The target is a bacterial protein containing a calcium/calmodulin-dependent protein kinase II association domain.

Target sequence: MSKRPEEILEAWVSAINSGDVDGVLAMYDEGSVLIPTFSNKMINTPALLREYFEKLAARERLSVSLHRKKVIVQHIRGEVYSMSGLYCWQFDVDDELLSFEARFSYVVDMALPAPILHHHSSQIPRML

Starting binder: QTRKEELLKKMRRFARRRGSLSPEARKAAERYMELAEKYGDKFTEDQAREYYQDFAQTIIILNN

This is the structural model for those sequences.
């Protein structure tokens, strides 16, 4: 029985919110590419991915909340899907809990044990 | 104490607590402070908070 792609996104959110770095990493294919919310580097190896998520998980009061009504799922071909939407990160900066909205996209192959092939997360442009 | 002055104080504190910023992060921090100096009196409380959050995220990204 195949899982729905939305279940990967929910599991990812849950793993982030529980500080489960190994659980997060287990969802990413060995050849995956992450363009991350909080770095200007492209993350394209398992070692870089671990480094990024370990630093992220070390932030005090880290959480991510998903805007579920804004998630768009597209069936691409076979077991491959994209998921696009918005989520809101929170963590402490200098003892103040800050919020960071971000736009995301994932490409997942549901036939793989570690289904995330690509994850892009970007800062939302601001008006001055 | 004005909204602008509180915002600038927070941004300066943020930068000082991180010691040496990368060249890109320092340039960005200077631009954020310059714009806050120029326009910060026009910010609502929510706009100032959003501005500070955008500043913090940008410096975190660039100082990596």
């Amino acid at each position: 029985m195949s899982k729905r792609p939305e279940e990967i996104l929910e599991a990812w959110v849950s793993a982030i919110n529980s500080g489960d770095v190994d659980g997060v990493l287990a969802m990413y294919d060995e050849g995956s590419v992450l363009i991350p919310t909080f770095s200007n580097k492209m993350i394209n190896t398992p070692a870089l991915l671990r480094e990024y998520f370990e630093k992220l998980a070390a932030r005090e009061r880290l959480s991510v909340s998903l805007h579920r009504k804004k998630v768009i799922v597209q069936h691409i071909r076979g077991e491959v899907y994209s998921m696009s939407g918005l989520y809101c990160w929170q963590f402490d900066v200098d003892d103040e809990l800050l919020s960071f909205e971000a736009r995301f996209s994932y490409v997942v192959d549901m036939a793989l044990p570690a289904p995330i092939l690509h994850h892009h997360s970007s800062q939302i442009p601001r008006m001055l | 104490q004005t909204r602008k002055e509180e915002l600038l104080k927070k941004m300066r504190r943020f930068a000082r607590r991180r010691g040496s910023l990368s060249p890109e992060a320092r340039k960005a921090a200077e631009r954020y402070m310059e714009l806050a100096e120029k326009y910060g009196d026009k910010f609502t409380e929510d706009q100032a908070r959003e501005y500070y959050q955008d500043f913090a995220q940008t410096i975190i990204i660039l100082n990596n």

All structures and binding changes here are computed predictions, not experimental observations.

## Mutant 1

The starting binder is the first template. Its Glu50 grazes target Arg126, Tyr52 rests against target Leu98, and Ile61 contacts target Phe38, Ser39 and Asn40. Would Glu50→Ala/Tyr52→Leu/Ile61→Thr be worth keeping?

No, predicted binding declines sharply, and no reliable complex emerges. All three side chains shrink, possibly costing packing, but none can be singled out.

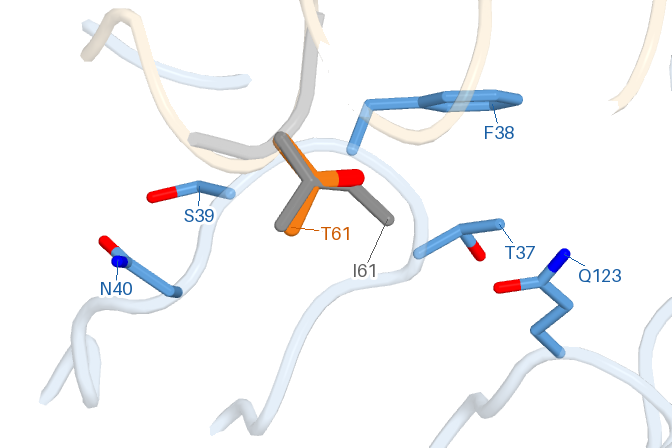
Ile61→Thr beside target Phe38, Ser39 and Asn40, with the old side chain gray, the new one orange and target residues blue. In every panel, a dashed line is a polar contact in that particular model; the text goes by what most predictions agree on, which may be fewer bonds.

## Mutant 2

Binder Arg17 forms a salt bridge with target Asp94, and Glu50 grazes target Arg126. Gln53 contacts target Leu98 and hydrogen-bonds to the backbone of target Ser99. Does Arg17→Met/Glu50→Lys/Gln53→Leu hold on as well as before?

No, it is predicted to hold less well. Met17 loses the salt bridge, Leu53 loses the hydrogen bond, and Lys50 brings positive charge toward target Arg126. Any of these could contribute.

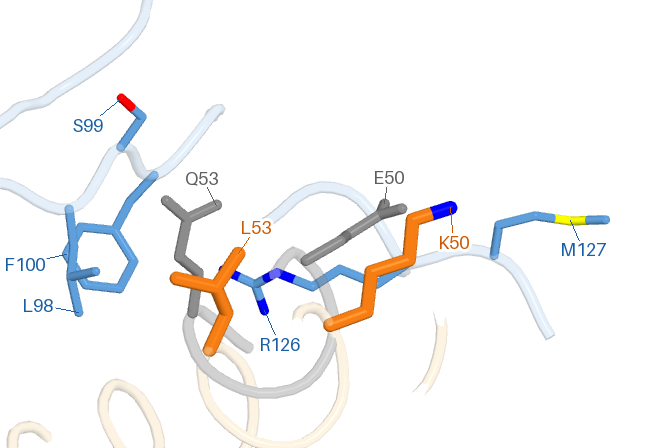
Gln53→Leu/Glu50→Lys near target Leu98, Ser99 and Arg126.

## Mutant 3

Binder Asp41 and Glu45 have no lasting target contacts, while Gln53 bonds to target Ser99. Does Asp41→Gly/Glu45→Pro/Gln53→Glu compromise recognition?

Yes, severely in the prediction, which finds no dependable binding arrangement. Glycine and proline can destabilize helices, so helix 2 or 3 may suffer, but no contacts are available to explain the result.

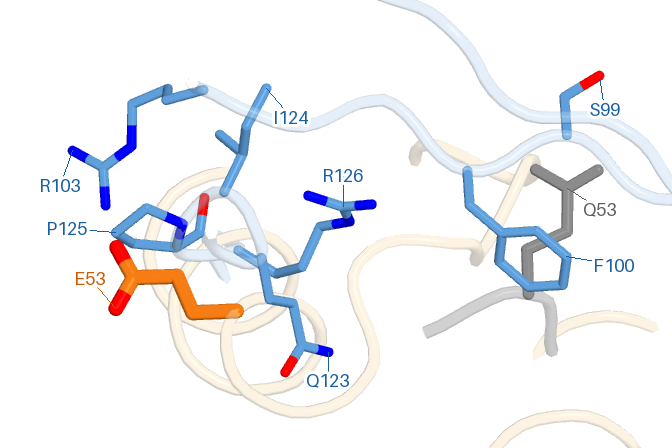
Gln53→Glu, overlaid on the template's pose, near target Ser99 and Arg126.

## Mutant 4

Binder Phe14 lies against target Val93, Arg49 makes no stable contact, and Gln53 meets target Leu98 and Ser99. Does Phe14→Leu/Arg49→Gln/Gln53→Arg enhance binding?

No, it reduces predicted binding. Leu14 still reaches target Val93, and Arg53 keeps the backbone bond but sits near target Arg126. Binder Arg18 also leaves target Asp94 and approaches target Arg59. Repulsion may outweigh the new salt bridges from binder Arg13 and Arg17.

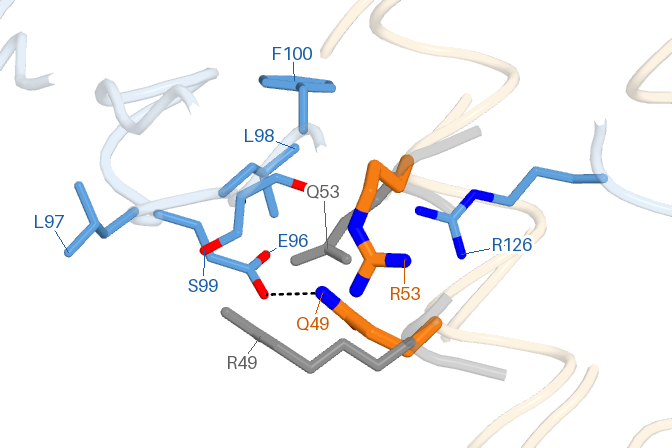
Gln53→Arg/Arg49→Gln near target Leu98, Ser99, Phe100 and Arg126.

## Mutant 5

Binder Gly19 sits in a loop, without lasting target contact. Would Gly19→Pro be worth adopting?

Yes, predicted binding improves, and this becomes the template. Pro19 makes no contact either, but binder Ile60 now reaches target Arg59. Proline may stiffen the loop and help position the helices.

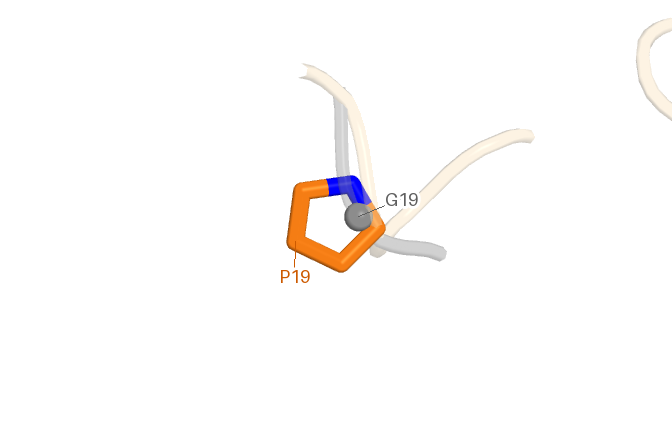
Gly19→Pro, with no target residue close enough to draw.

## Mutant 6

In this template, Arg17 and Glu50 form salt bridges with target Asp94 and Arg126, respectively, and Leu62 brushes target Asn40. Does Arg17→Leu/Glu50→Gln/Leu62→Ile hold on as well?

Yes, about as well in the model, so the template stays. Leu17 and Gln50 still touch their partners without the charge pairing, suggesting that neither bridge is essential.

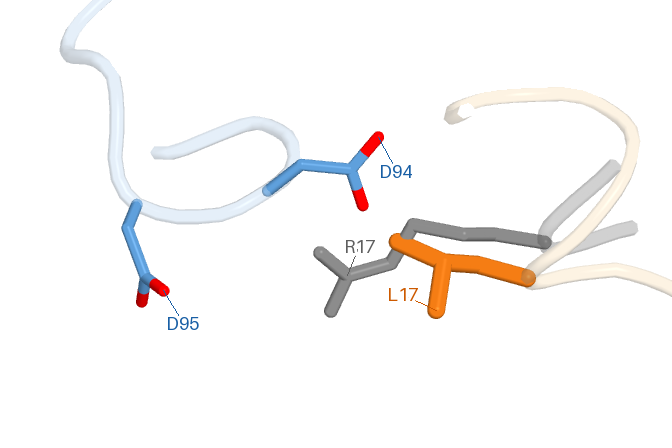
Arg17→Leu near target Asp94 and Asp95.

## Mutant 7

Binder Gln53 contacts target Leu98 and Ser99, while Ile61 touches target Phe38, Ser39, Asn40 and Gln123. Does Gln53→Asn/Ile61→Val compromise recognition?

Yes, predicted recognition suffers. Asn53 keeps the backbone bond but fits less closely against target Ser99, Val61 loses target Gln123, and binder Ile60 loses target Arg59. Shorter side chains may loosen the fit.

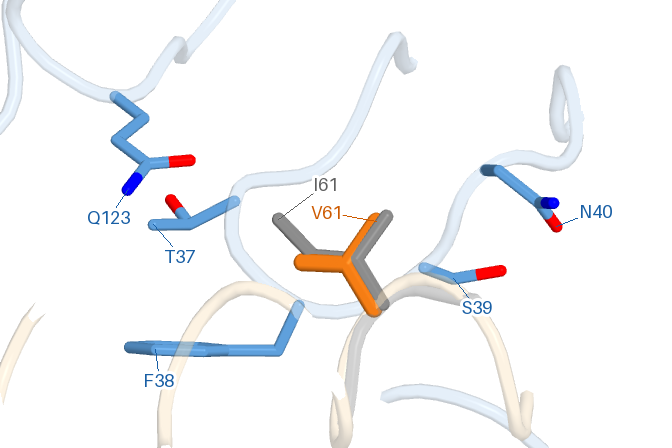
Ile61→Val near target Phe38, Ser39, Asn40 and Gln123.

## Mutant 8

Binder Lys10 pairs with target Glu96, and Ile61 covers the target's Phe38–Asn40 loop. Does Lys10→Ser/Ile61→Ala enhance binding?

No, predicted binding is essentially unaltered. Ser10 loses the salt bridge, while Ala61 forms a backbone-to-backbone hydrogen bond with target Asn40. Binder Asn64 gains bonds to target Ser39 and Lys55, perhaps compensating. Tolerance of alanine here hints that Asn53 was the previous mutant's liability.

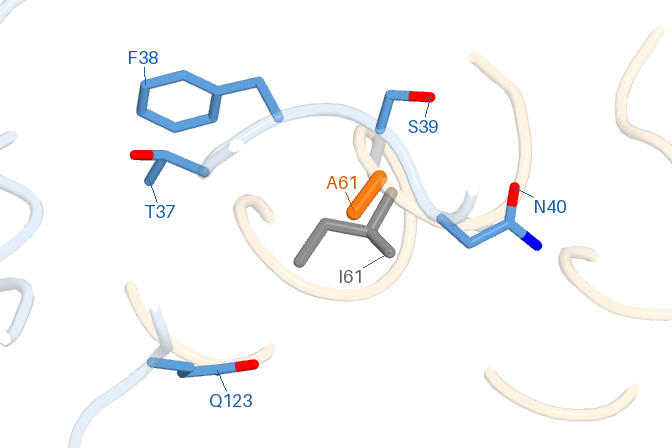
Ile61→Ala beside target Phe38, Ser39 and Asn40.

## Mutant 9

Binder Gln53 bonds to the backbone of target Ser99, and Ala56 only skims target Val93, Leu98 and Phe100. Would Gln53→Glu/Ala56→Val be worth keeping?

Yes, modelled binding improves, making this the template. Glu53 retains the bond and adds a salt bridge with target Arg126, while Val56 nestles against all three hydrophobic residues. Charge pairing and fuller packing could both help, though neither is isolated. Mutant 3 also carried Glu53, so its decline probably came from the accompanying changes.

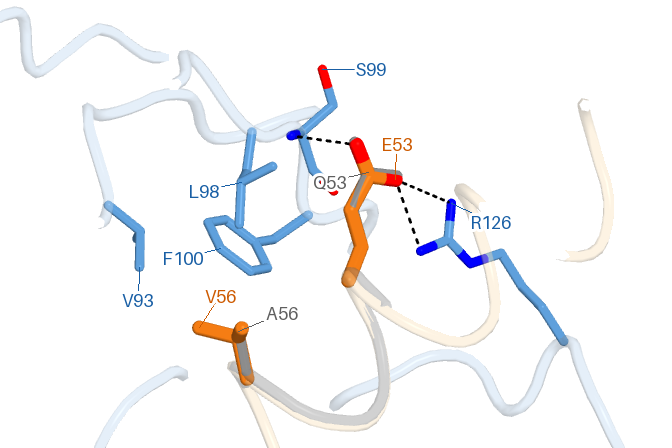
Gln53→Glu/Ala56→Val with target Val93, Leu98, Ser99, Phe100 and Arg126.

## Mutant 10

Binder Glu50 now touches target Arg126 and shares a hydrogen bond with it involving the backbone. Does Glu50→Ala hold on as well?

Yes, just as well by prediction, and the template stays. Ala50 keeps the contact without the bond, probably enough because binder Glu53 and Asp54 already pair with that arginine.

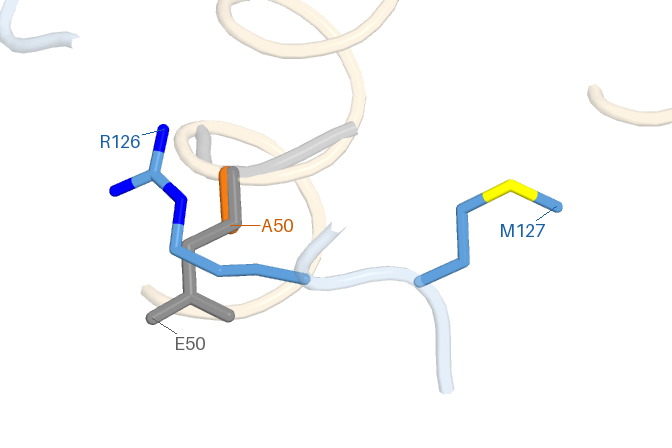
Glu50→Ala near target Arg126 and Met127.

## Mutant 11

Binder Arg3 and Ala15 lack stable target contacts. Ile61 touches target Phe38 and shares a backbone bond with target Asn40. Does Arg3→Val/Ala15→Val/Ile61→Thr compromise recognition?

No, predicted recognition is unaffected. Neither valine engages the target. Thr61 preserves the old contacts and bonds to the backbone of target Thr37, suggesting that this loop also accepts a polar partner.

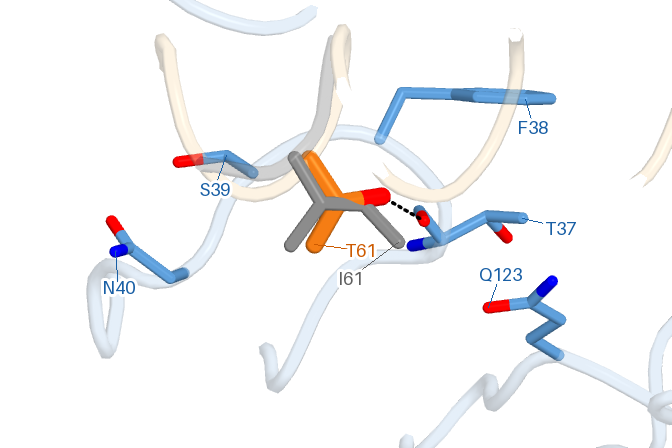
Ile61→Thr near target Thr37, Phe38 and Asn40.

## Mutant 12

Neither Lys9 nor Asp41 of the binder consistently touches the target. Does Lys9→Ala/Asp41→Gly enhance binding?

No, computed binding is about the same, and both positions remain out of contact. Glycine's acceptability here leaves Pro45 the likeliest cause of mutant 3's decline.

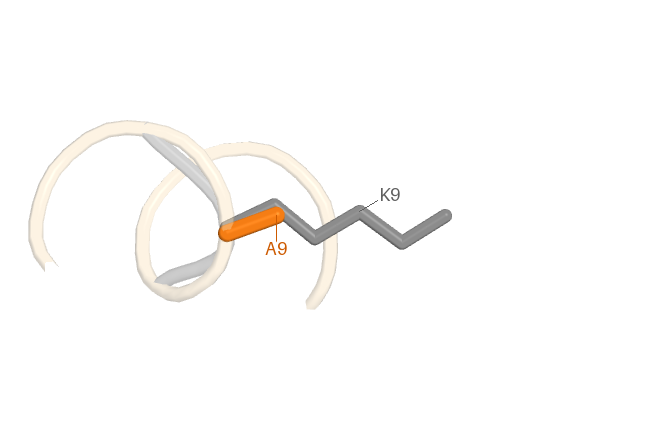
Lys9→Ala, with no target residue near enough to show.

## Mutant 13

Binder Asp54 forms a salt bridge with target Arg126 and hydrogen-bonds to the backbone of target Arg126 and Met127. Ile60 lies against target Phe38 and Phe91. Would Asp54→Met/Ile60→Thr be worth adopting?

No, predicted binding declines. Met54 trades the polar network for contact with target Leu128, and Thr60 only brushes target Phe38 and Arg59. Binder Ile61 also loses its backbone bond. Lost polar anchoring, lost aromatic contact or both may be responsible.

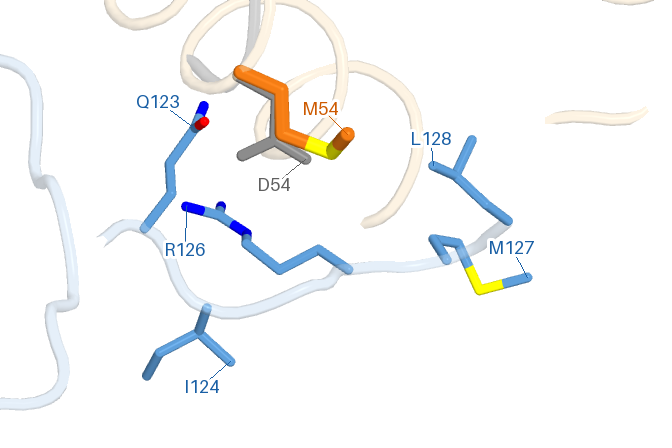
Asp54→Met near target Arg126, Met127 and Leu128.

## Mutant 14

Binder Ser22 is a loop residue without lasting target contact. Does Ser22→Thr hold on as well?

Yes, equally well in the model. Thr22 also stays clear. Binder Asn64 loses hydrogen bonds to target Phe38 and Lys41, which therefore seem dispensable.

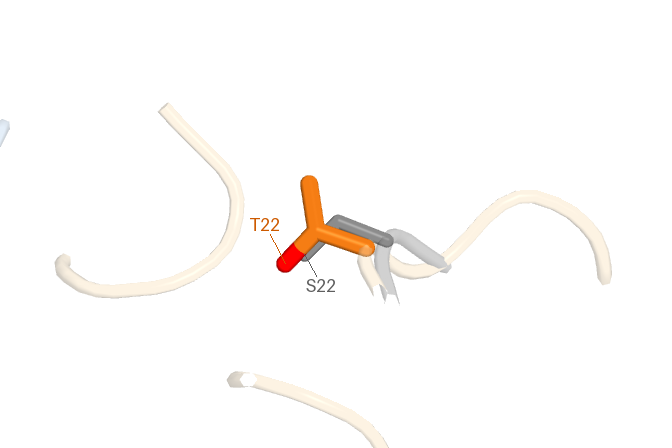
Ser22→Thr, with no target residue in drawing range.

## Mutant 15

Binder Ile61 contacts target Phe38 and Asn40. Does Ile61→Thr alone compromise recognition?

No, predicted recognition is unchanged. Thr61 again bonds to target Thr37, while binder Thr58 loses its bond to target Gln123. With Ala50 also tolerated alone, suspicion in mutant 1 falls on Tyr52→Leu, although that template differed.

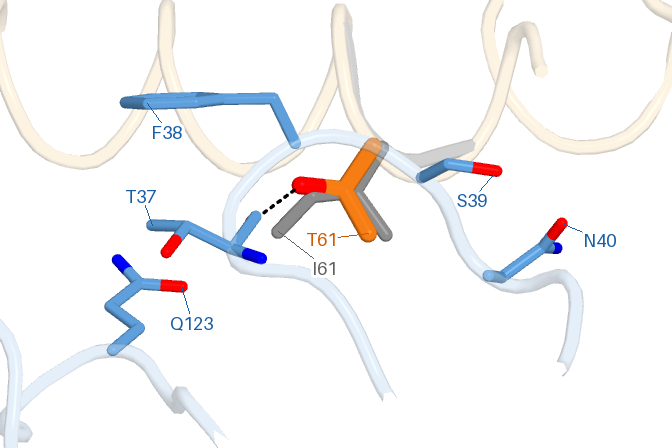
Ile61→Thr beside target Thr37, Phe38, Ser39 and Asn40.

## Mutant 16

Binder Glu34, in helix 2, has no persistent target contact. Does Glu34→Ala enhance binding?

No, expected binding is unaltered. Ala34 also makes no contact, and losing the bond between binder Thr58 and target Gln123 again appears to cost little.

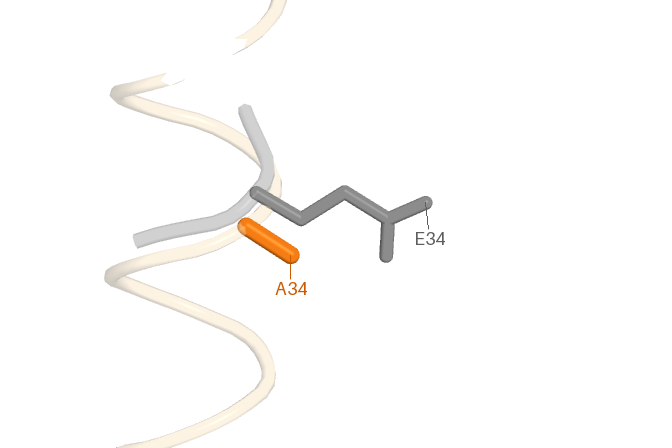
Glu34→Ala, with no target residue nearby to draw.

## Mutant 17

Binder Met33 and Ile59 make no stable target contacts, while Glu50 touches target Arg126. Would Met33→Ile/Glu50→Ala/Ile59→Ala be worth keeping?

Yes, predicted binding improves, and all three are retained. Ala50 contacts target Arg126 and Met127, while Ile33 and Ala59 engage neither these nor other target residues. Since Ala50 alone made little difference, the combination may adjust the binder's internal packing. The contacts do not explain the gain.

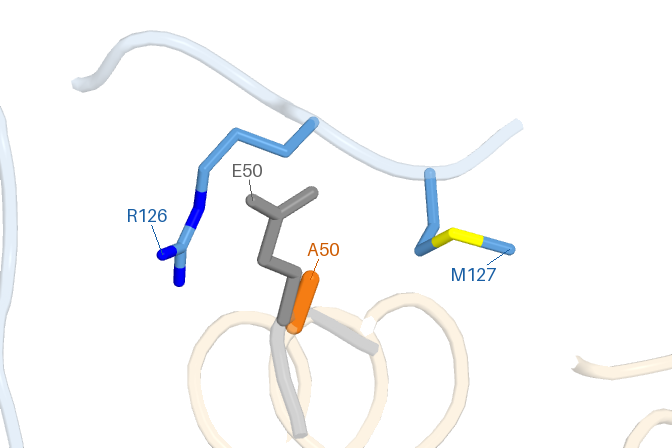
Glu50→Ala beside target Arg126 and Met127.

## What the target favors

Mutant 17 is the best design, predicted to bind far better than the start. It carries Gly19→Pro/Met33→Ile/Glu50→Ala/Gln53→Glu/Ala56→Val/Ile59→Ala.

Final binder: QTRKEELLKKMRRFARRRPSLSPEARKAAERYIELAEKYGDKFTEDQARAYYEDFVQTAIILNN

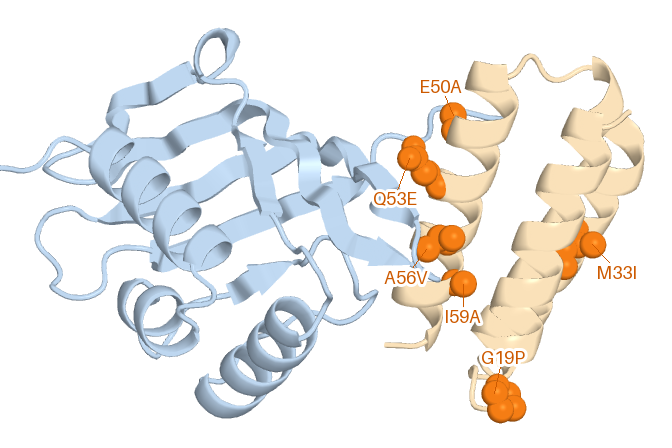
The final complex, with the target pale blue, the binder pale orange and changed side chains as orange spheres.

Binder helix 3 carries most of the interface. The predictions favor acidic residues at 53 and 54, which pair with target Arg126 and hydrogen-bond to the target backbone. They favor hydrophobic side chains at 56 and 60: valine against target Val93, Leu98 and Phe100, and isoleucine against target Phe38 and Phe91. Tyr52, beside target Leu98, seems worth preserving. Gln57 contacts target Phe38, Phe100 and Gln123, but is untested.

Binder positions 50 and 61 accept smaller side chains, and the salt bridges at 10 and 17 each appear expendable. Away from the interface, proline at loop position 19 helps predicted binding.

Judging from mutants with several changes, the predictions disfavor positive charge near target Arg126, leucine or asparagine at binder position 53, replacing Asp54 and Ile60 together with methionine and threonine, and proline at position 45 in helix 3.